An arginine on a β-strand marks this site on the DUF4936 domain-containing protein from Burkholderiales. Around it lie a tyrosine, a histidine and loops that mix charged, polar and nonpolar side chains. The binder is a 118-residue nanobody, numbered sequentially along its chain. All structures and binding effects here are computed, and none has been tested by experiment.

Target: MQMSQQWFIYYRIRAEDQAEVIQAVRAFQSALCERWPGLMAQVLRRADRQSELLTLMETYEFEPDRVADDPAWSAGGLPRDIEHAALTLAPWLQSARHTEEFVPCV

Starting nanobody: QVQLVEYGGGSVQAGGYLRLSCVASGSTFSSYDFGWYRQAPGKERELVASITNGGTTNYADSVKGRFTISRDNAKNTVYLQMNSLKPEDTAVYYCAAFPGGPFGTDYWGQGTQVTVSS

Initially, the binder's CDR3 loop sets F98 against target R12 and L53, and D106 forms salt bridges with target R12 and R46. D33 of CDR1 hydrogen-bonds to target H98, while the framework meets target E52, L53 and Q94. Each variant is made from the reference, the best design so far, and compared with it.

## Isoleucine at 101

The first variant carries G101I, and predicted affinity is roughly maintained. This CDR3 glycine only grazes target Y10 and R12, and isoleucine only grazes Y10. Target R46 gains a bond to the binder's F103 backbone but loses its salt bridge with D106. The added bulk finds little to rest on, and the starting design remains the reference.

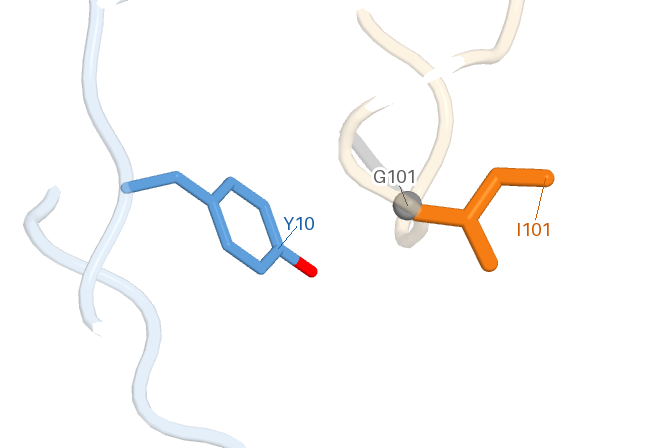
G101I beside target Y10, with the old side chain gray, the new one orange and target residues blue. Dashes in these pictures mark polar contacts in a single prediction; only those that persist from model to model count as bonds in the text.

## Tyrosine at 98

Under F98Y, predicted affinity moves downward. Phenylalanine lies against target R12 and L53, whereas the tyrosine variant cannot be placed reliably. The added hydroxyl may be unwelcome in a nonpolar contact, and it is not kept.

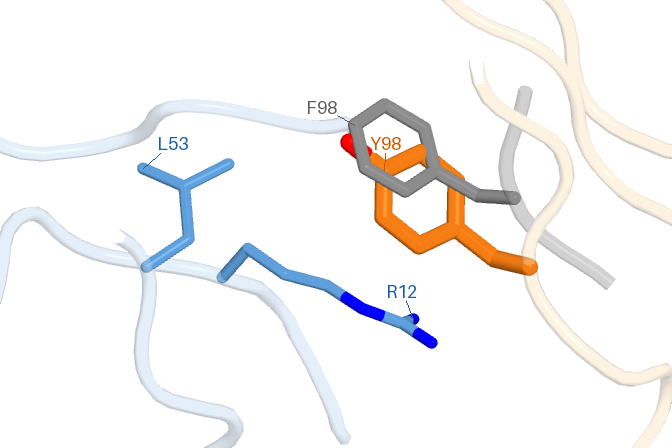
F98Y with target R12 and L53.

## Glutamates at 98 and 106

With F98E+D106E, modeled binding deteriorates sharply, and no dependable pose emerges. One substitution puts a charge in place of the ring against target R12 and L53; the other lengthens the acid that pairs with target R12 and R46. Their effects cannot be separated here, and both are dropped.

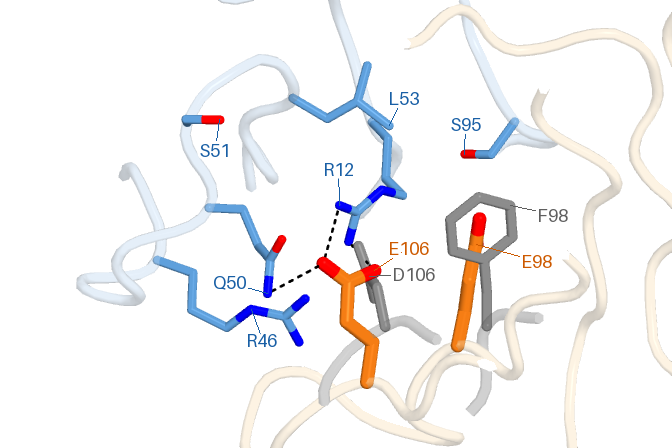
F98E+D106E with target R12, R46, Q50, S51, L53 and S95.

## Tyrosine at 103

The predicted interaction benefits from F103Y. Phenylalanine at this CDR3 position scarcely reaches target R46, but tyrosine hydrogen-bonds to it through the backbone. Binder D106 gives up its R46 salt bridge and settles against target S51. Since the new bond does not use the hydroxyl, the gain may reflect how the loop sits. This variant becomes the reference.

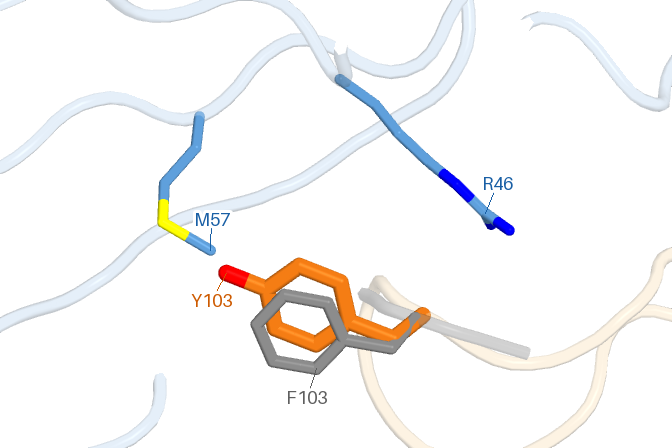
F103Y with target R46 and M57.

## Glutamate at 98

The next variant carries F98E alone. Predicted affinity is much worse, with no reliable pose. Although an acid might seem a natural partner for target R12, arginine also offers a hydrocarbon stem and a flat face, which the phenylalanine probably exploits along with target L53. F98 stays.

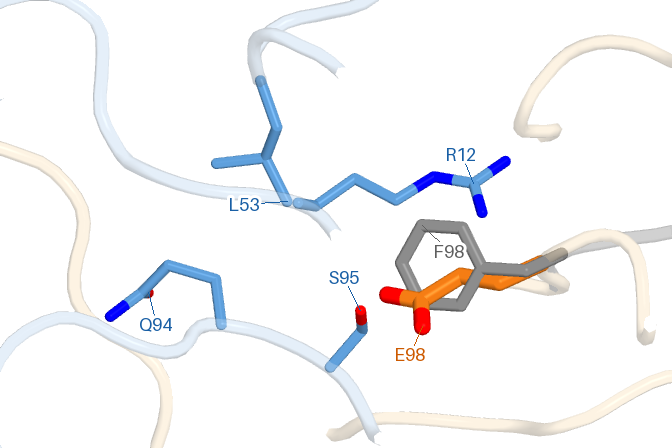
F98E laid onto the earlier design's pose, with target R12, L53, Q94 and S95.

## Arginine at 103

Under Y103R, computed affinity falls. The backbone bond to target R46 fades to a marginal contact, and binder G101 loses its backbone bond to target Y10. Repulsion between the two arginines may unsettle the loop. Y103 is retained.

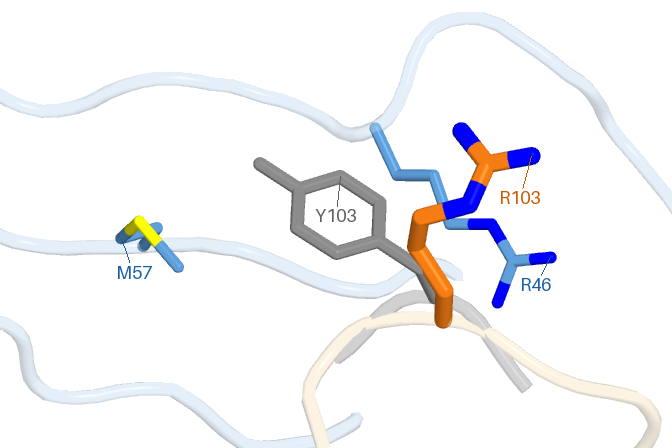
Y103R with target R46 and M57.

## Lysine at 101

For G101K, modeled binding deteriorates. Lysine keeps glycine's backbone bond to target Y10, binder G100 adds another, and D33 rests against target H98. However, binder P102 loses its bond to target R46, and W108 leaves target E52. A long, positive side chain may be awkward near the target's arginines, and the substitution is set aside.

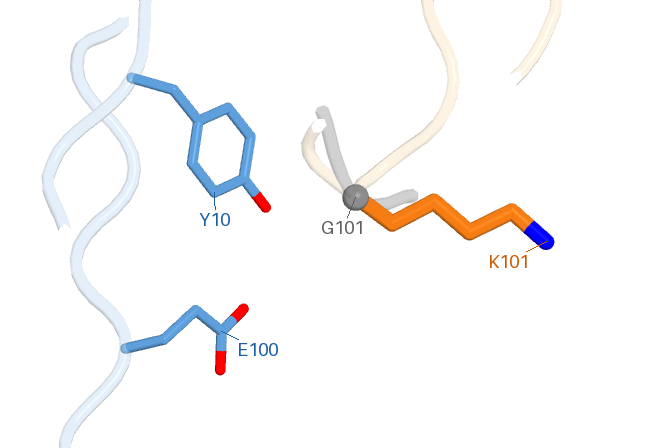
G101K with target Y10 and E100.

## Proline at 33

The predicted interaction suffers heavily with D33P, and the binder has no trustworthy placement. Proline cannot reproduce the hydrogen bond from this CDR1 aspartate to target H98, and it also constrains the backbone. Either could account for the loss, so D33 stays.

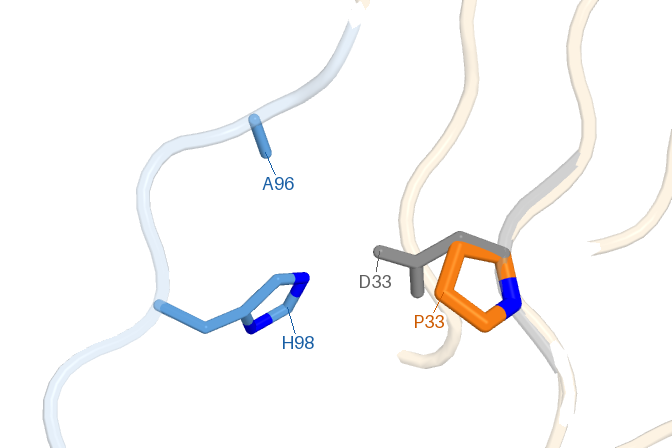
D33P laid onto the earlier design's pose, with target A96 and H98.

## Histidine at 33

D33H follows, and predicted affinity is much worse, again without a reliable pose. Histidine can form hydrogen bonds, but it is bulkier and lacks the negative charge. Together, the two replacements suggest that target H98 prefers a short acidic partner. The reference is unchanged.

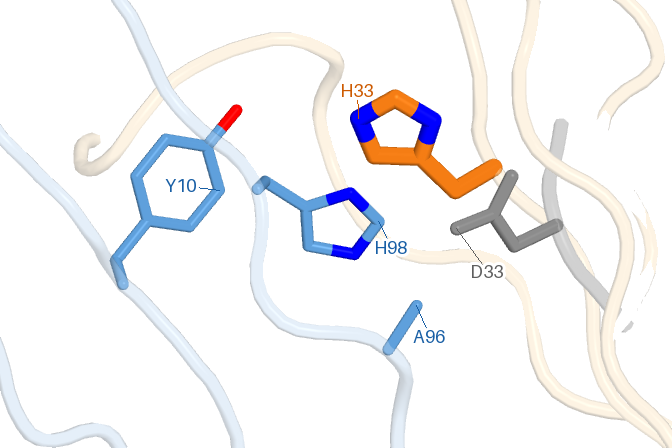
D33H with target Y10, A96 and H98.

## Glycine at 103

Under Y103G, computed affinity hardly moves. Glycine preserves the backbone bond to target R46, and binder D33 gains packing against target H98. The ring thus appears dispensable: tyrosine and glycine, which make the bond, fare similarly, while phenylalanine and arginine lack it and fall short of tyrosine. Y103 remains.

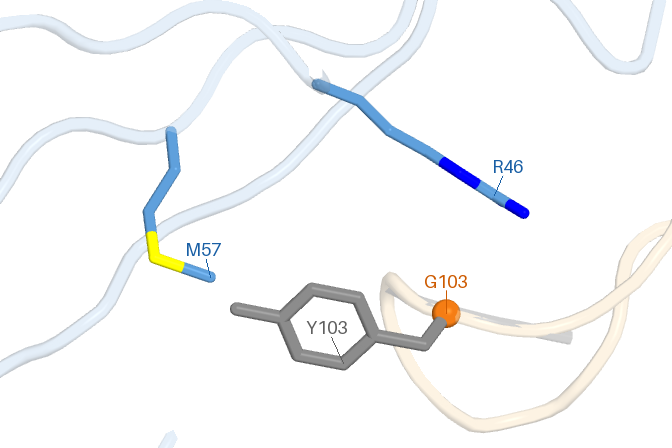
Y103G with target R46 and M57.

## Arginine at 106

With D106R, modeled binding deteriorates severely, and no pose can be trusted. The aspartate forms a salt bridge with target R12 and hydrogen bonds with target Q50 and S51. Reversing its charge would turn attraction to R12 into repulsion and probably crowd that target loop. D106 is kept.

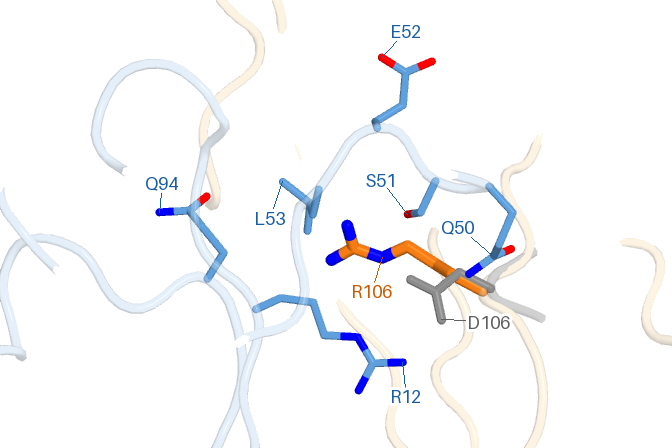
D106R laid onto the earlier design's pose, with target R12, Q50, S51, E52, L53 and Q94.

## Isoleucine at 98

The predicted interaction benefits from F98I. Isoleucine still lies against target R12, though it gives up phenylalanine's contact with target L53. The backbone bond to target Y10 shifts from binder G101 to G100. Nonpolar character therefore seems to matter more than aromaticity, and the smaller side chain may let the loop seat better. This variant is the new reference.

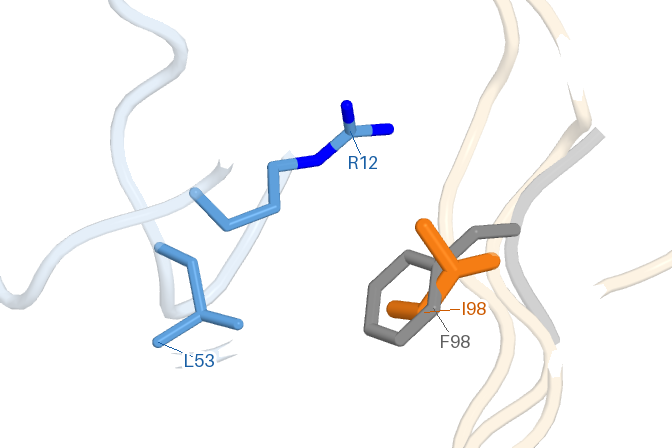
F98I with target R12 and L53.

## Asparagine at 98

The next variant carries I98N, and predicted affinity is worse. Asparagine is similar in size but polar, and it only brushes target R12. Binder Y103 also loses its backbone bond to target R46. As with tyrosine and glutamate, polarity appears ill suited here, and I98 stays.

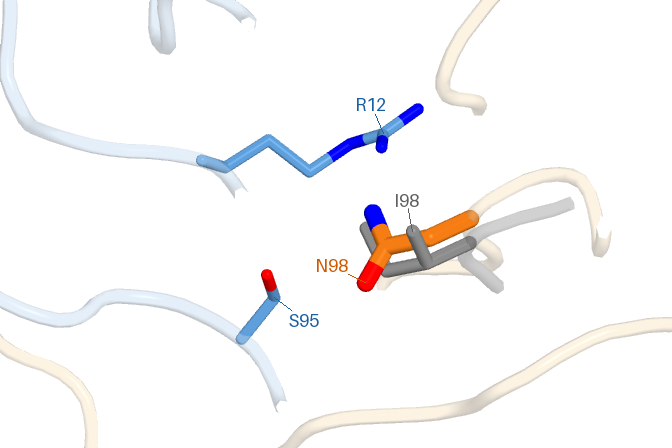
I98N with target R12 and S95.

## Arginine at 106, alongside I98

Under D106R on this newer reference, computed affinity drops steeply, and the pose is unresolved. The aspartate being replaced still pairs with target R12 and bonds to target S51. The repeated result suggests a poor match of charge or size in either background, and D106 remains.

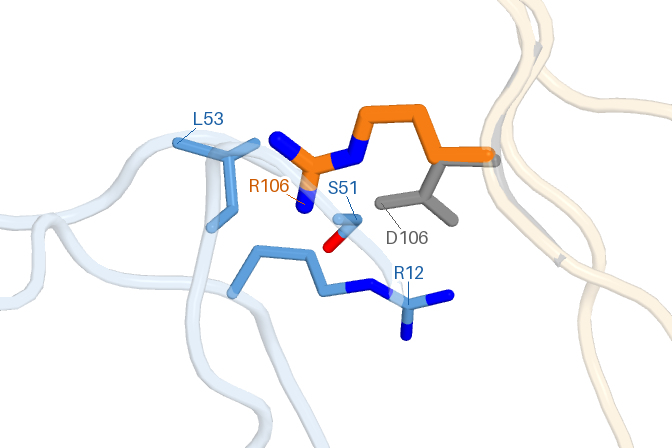
D106R laid onto the earlier design's pose, with target R12, S51 and L53.

## Alanine at 100, serine at 101

For G100A+G101S, modeled binding improves. Binder A100 keeps the backbone bond to target Y10, and S101 replaces glycine's faint contacts with backbone bonds to target Y10 and R12. The framework contacts also shift: E44 trades packing on target E16 for a salt bridge with target R14, though it now lies near the like-charged D17, and R45 bonds to R14 through its backbone. Binder Y37 leaves target L53, and L47 loses its bond to target Q94.

Replacing two flexible glycines with small residues may steady the loop, but neither substitution can be credited alone. Both enter the reference.

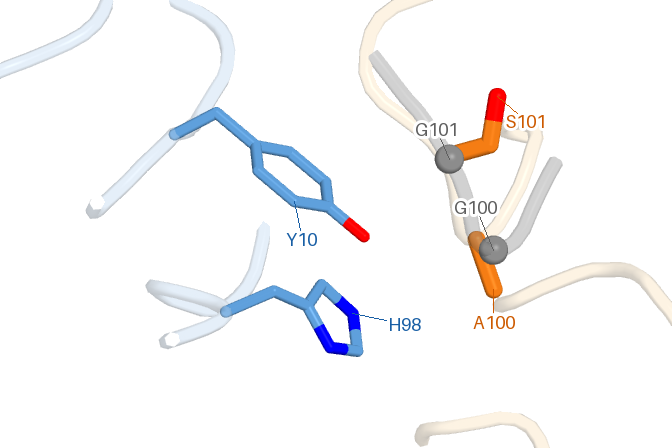
G100A+G101S with target Y10 and H98.

## Serines at 56 and 106

The predicted interaction suffers greatly with T56S+D106S. Position 56, in CDR2, has no lasting target contact as either residue. D106 now nestles against target S51, E52 and L53, hydrogen-bonding to S51 and to the backbone of the other two, and serine loses all of this. The contacts point toward position 106 without proving it responsible. Neither substitution is kept.

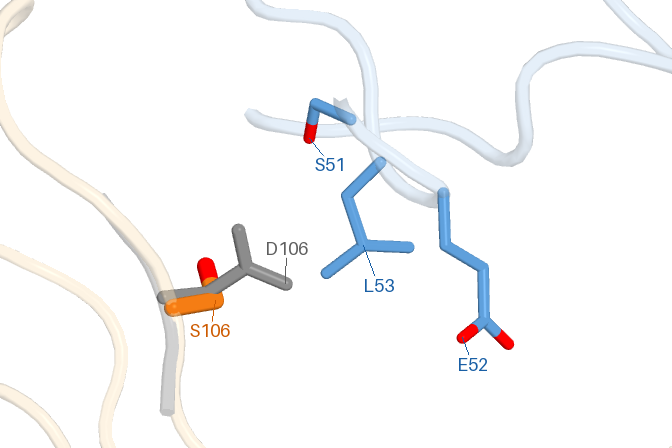
D106S with target S51, E52 and L53.

## Aspartate at 105, serine at 106

The next variant carries T105D+D106S, and predicted affinity is roughly maintained. CDR3 residue T105 hydrogen-bonds to target S51 and the backbone of Q50, whereas aspartate simply rests against Q50. S106 retains only a faint contact with target L53. These losses do not explain the level result, although the new acid may compensate by preserving the loop's charge. The reference stands.

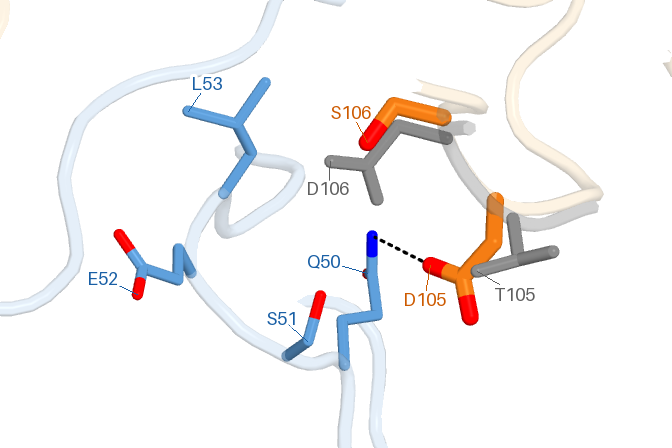
T105D+D106S with target Q50, S51, E52 and L53.

## Serine at 56

Under T56S alone, computed affinity barely moves. Neither residue contacts the target consistently, though binder W108 gains a hydrogen bond to target E52. This makes D106S the likelier cause of the loss with T56S+D106S, and it supports the idea that D105 compensates. T56 is retained.

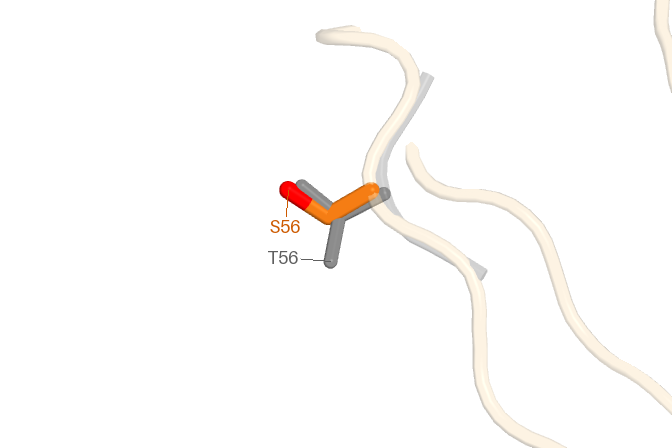
T56S, with no target residue close enough to be drawn.

## Histidine at 102

With P102H, modeled binding deteriorates. Histidine preserves this CDR3 proline's packing against target Y10 and M57 and adds a hydrogen bond to target E100, but loses the backbone bond to target R46. Elsewhere, binder Y37, L47 and D106 regain earlier contacts, while R45 loses its bond to target R14 and T52 leaves target H98. Proline's rigidity may be worth more than the new bonds, and P102 stays.

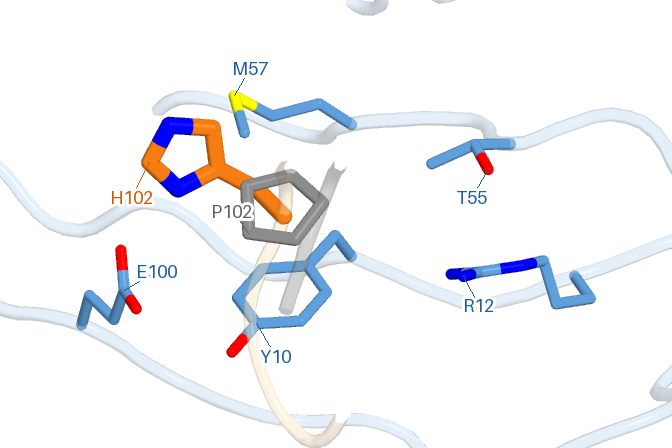
P102H with target Y10, R12, T55, M57 and E100.

## What the target favors

The best design carries F98I+G100A+G101S+F103Y, all in CDR3. It is predicted to bind far better than the start, with moderate confidence in the modeled interface.

Final nanobody: QVQLVEYGGGSVQAGGYLRLSCVASGSTFSSYDFGWYRQAPGKERELVASITNGGTTNYADSVKGRFTISRDNAKNTVYLQMNSLKPEDTAVYYCAAIPASPYGTDYWGQGTQVTVSS

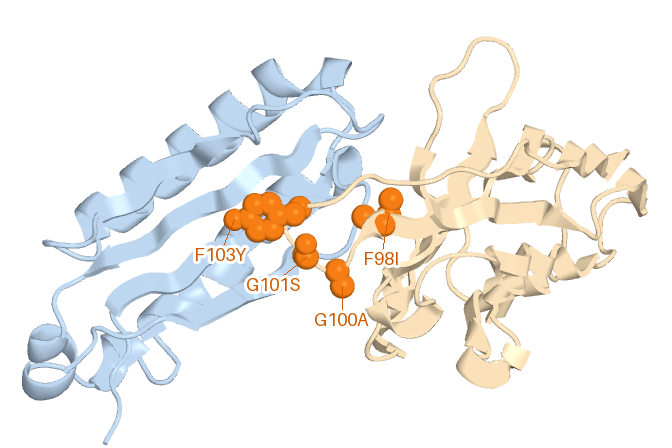
The final complex, with the target pale blue, the binder pale orange and side chains that differ from the start as orange spheres.

The predictions favor a CDR3 whose backbone bonds to target Y10, R12 and R46. In the binder, this goes with a nonpolar residue at 98, best isoleucine, against target R12, the small pair A100 and S101, and P102 against target Y10 and M57. Position 103 accepts tyrosine or glycine.

Two binder aspartates are also favored: D33 facing target H98, and D106 against the target's S51 to L53 loop, where serine is tolerated only alongside D105. Framework residues Y37, E44, R45, L47 and W108 complete the modeled interface, but their preferences are untested.

The predictions argue against added polarity at binder position 98, proline or histidine at 33, histidine at 102, and positive charge at 101, 103 or 106, close to the target's arginines.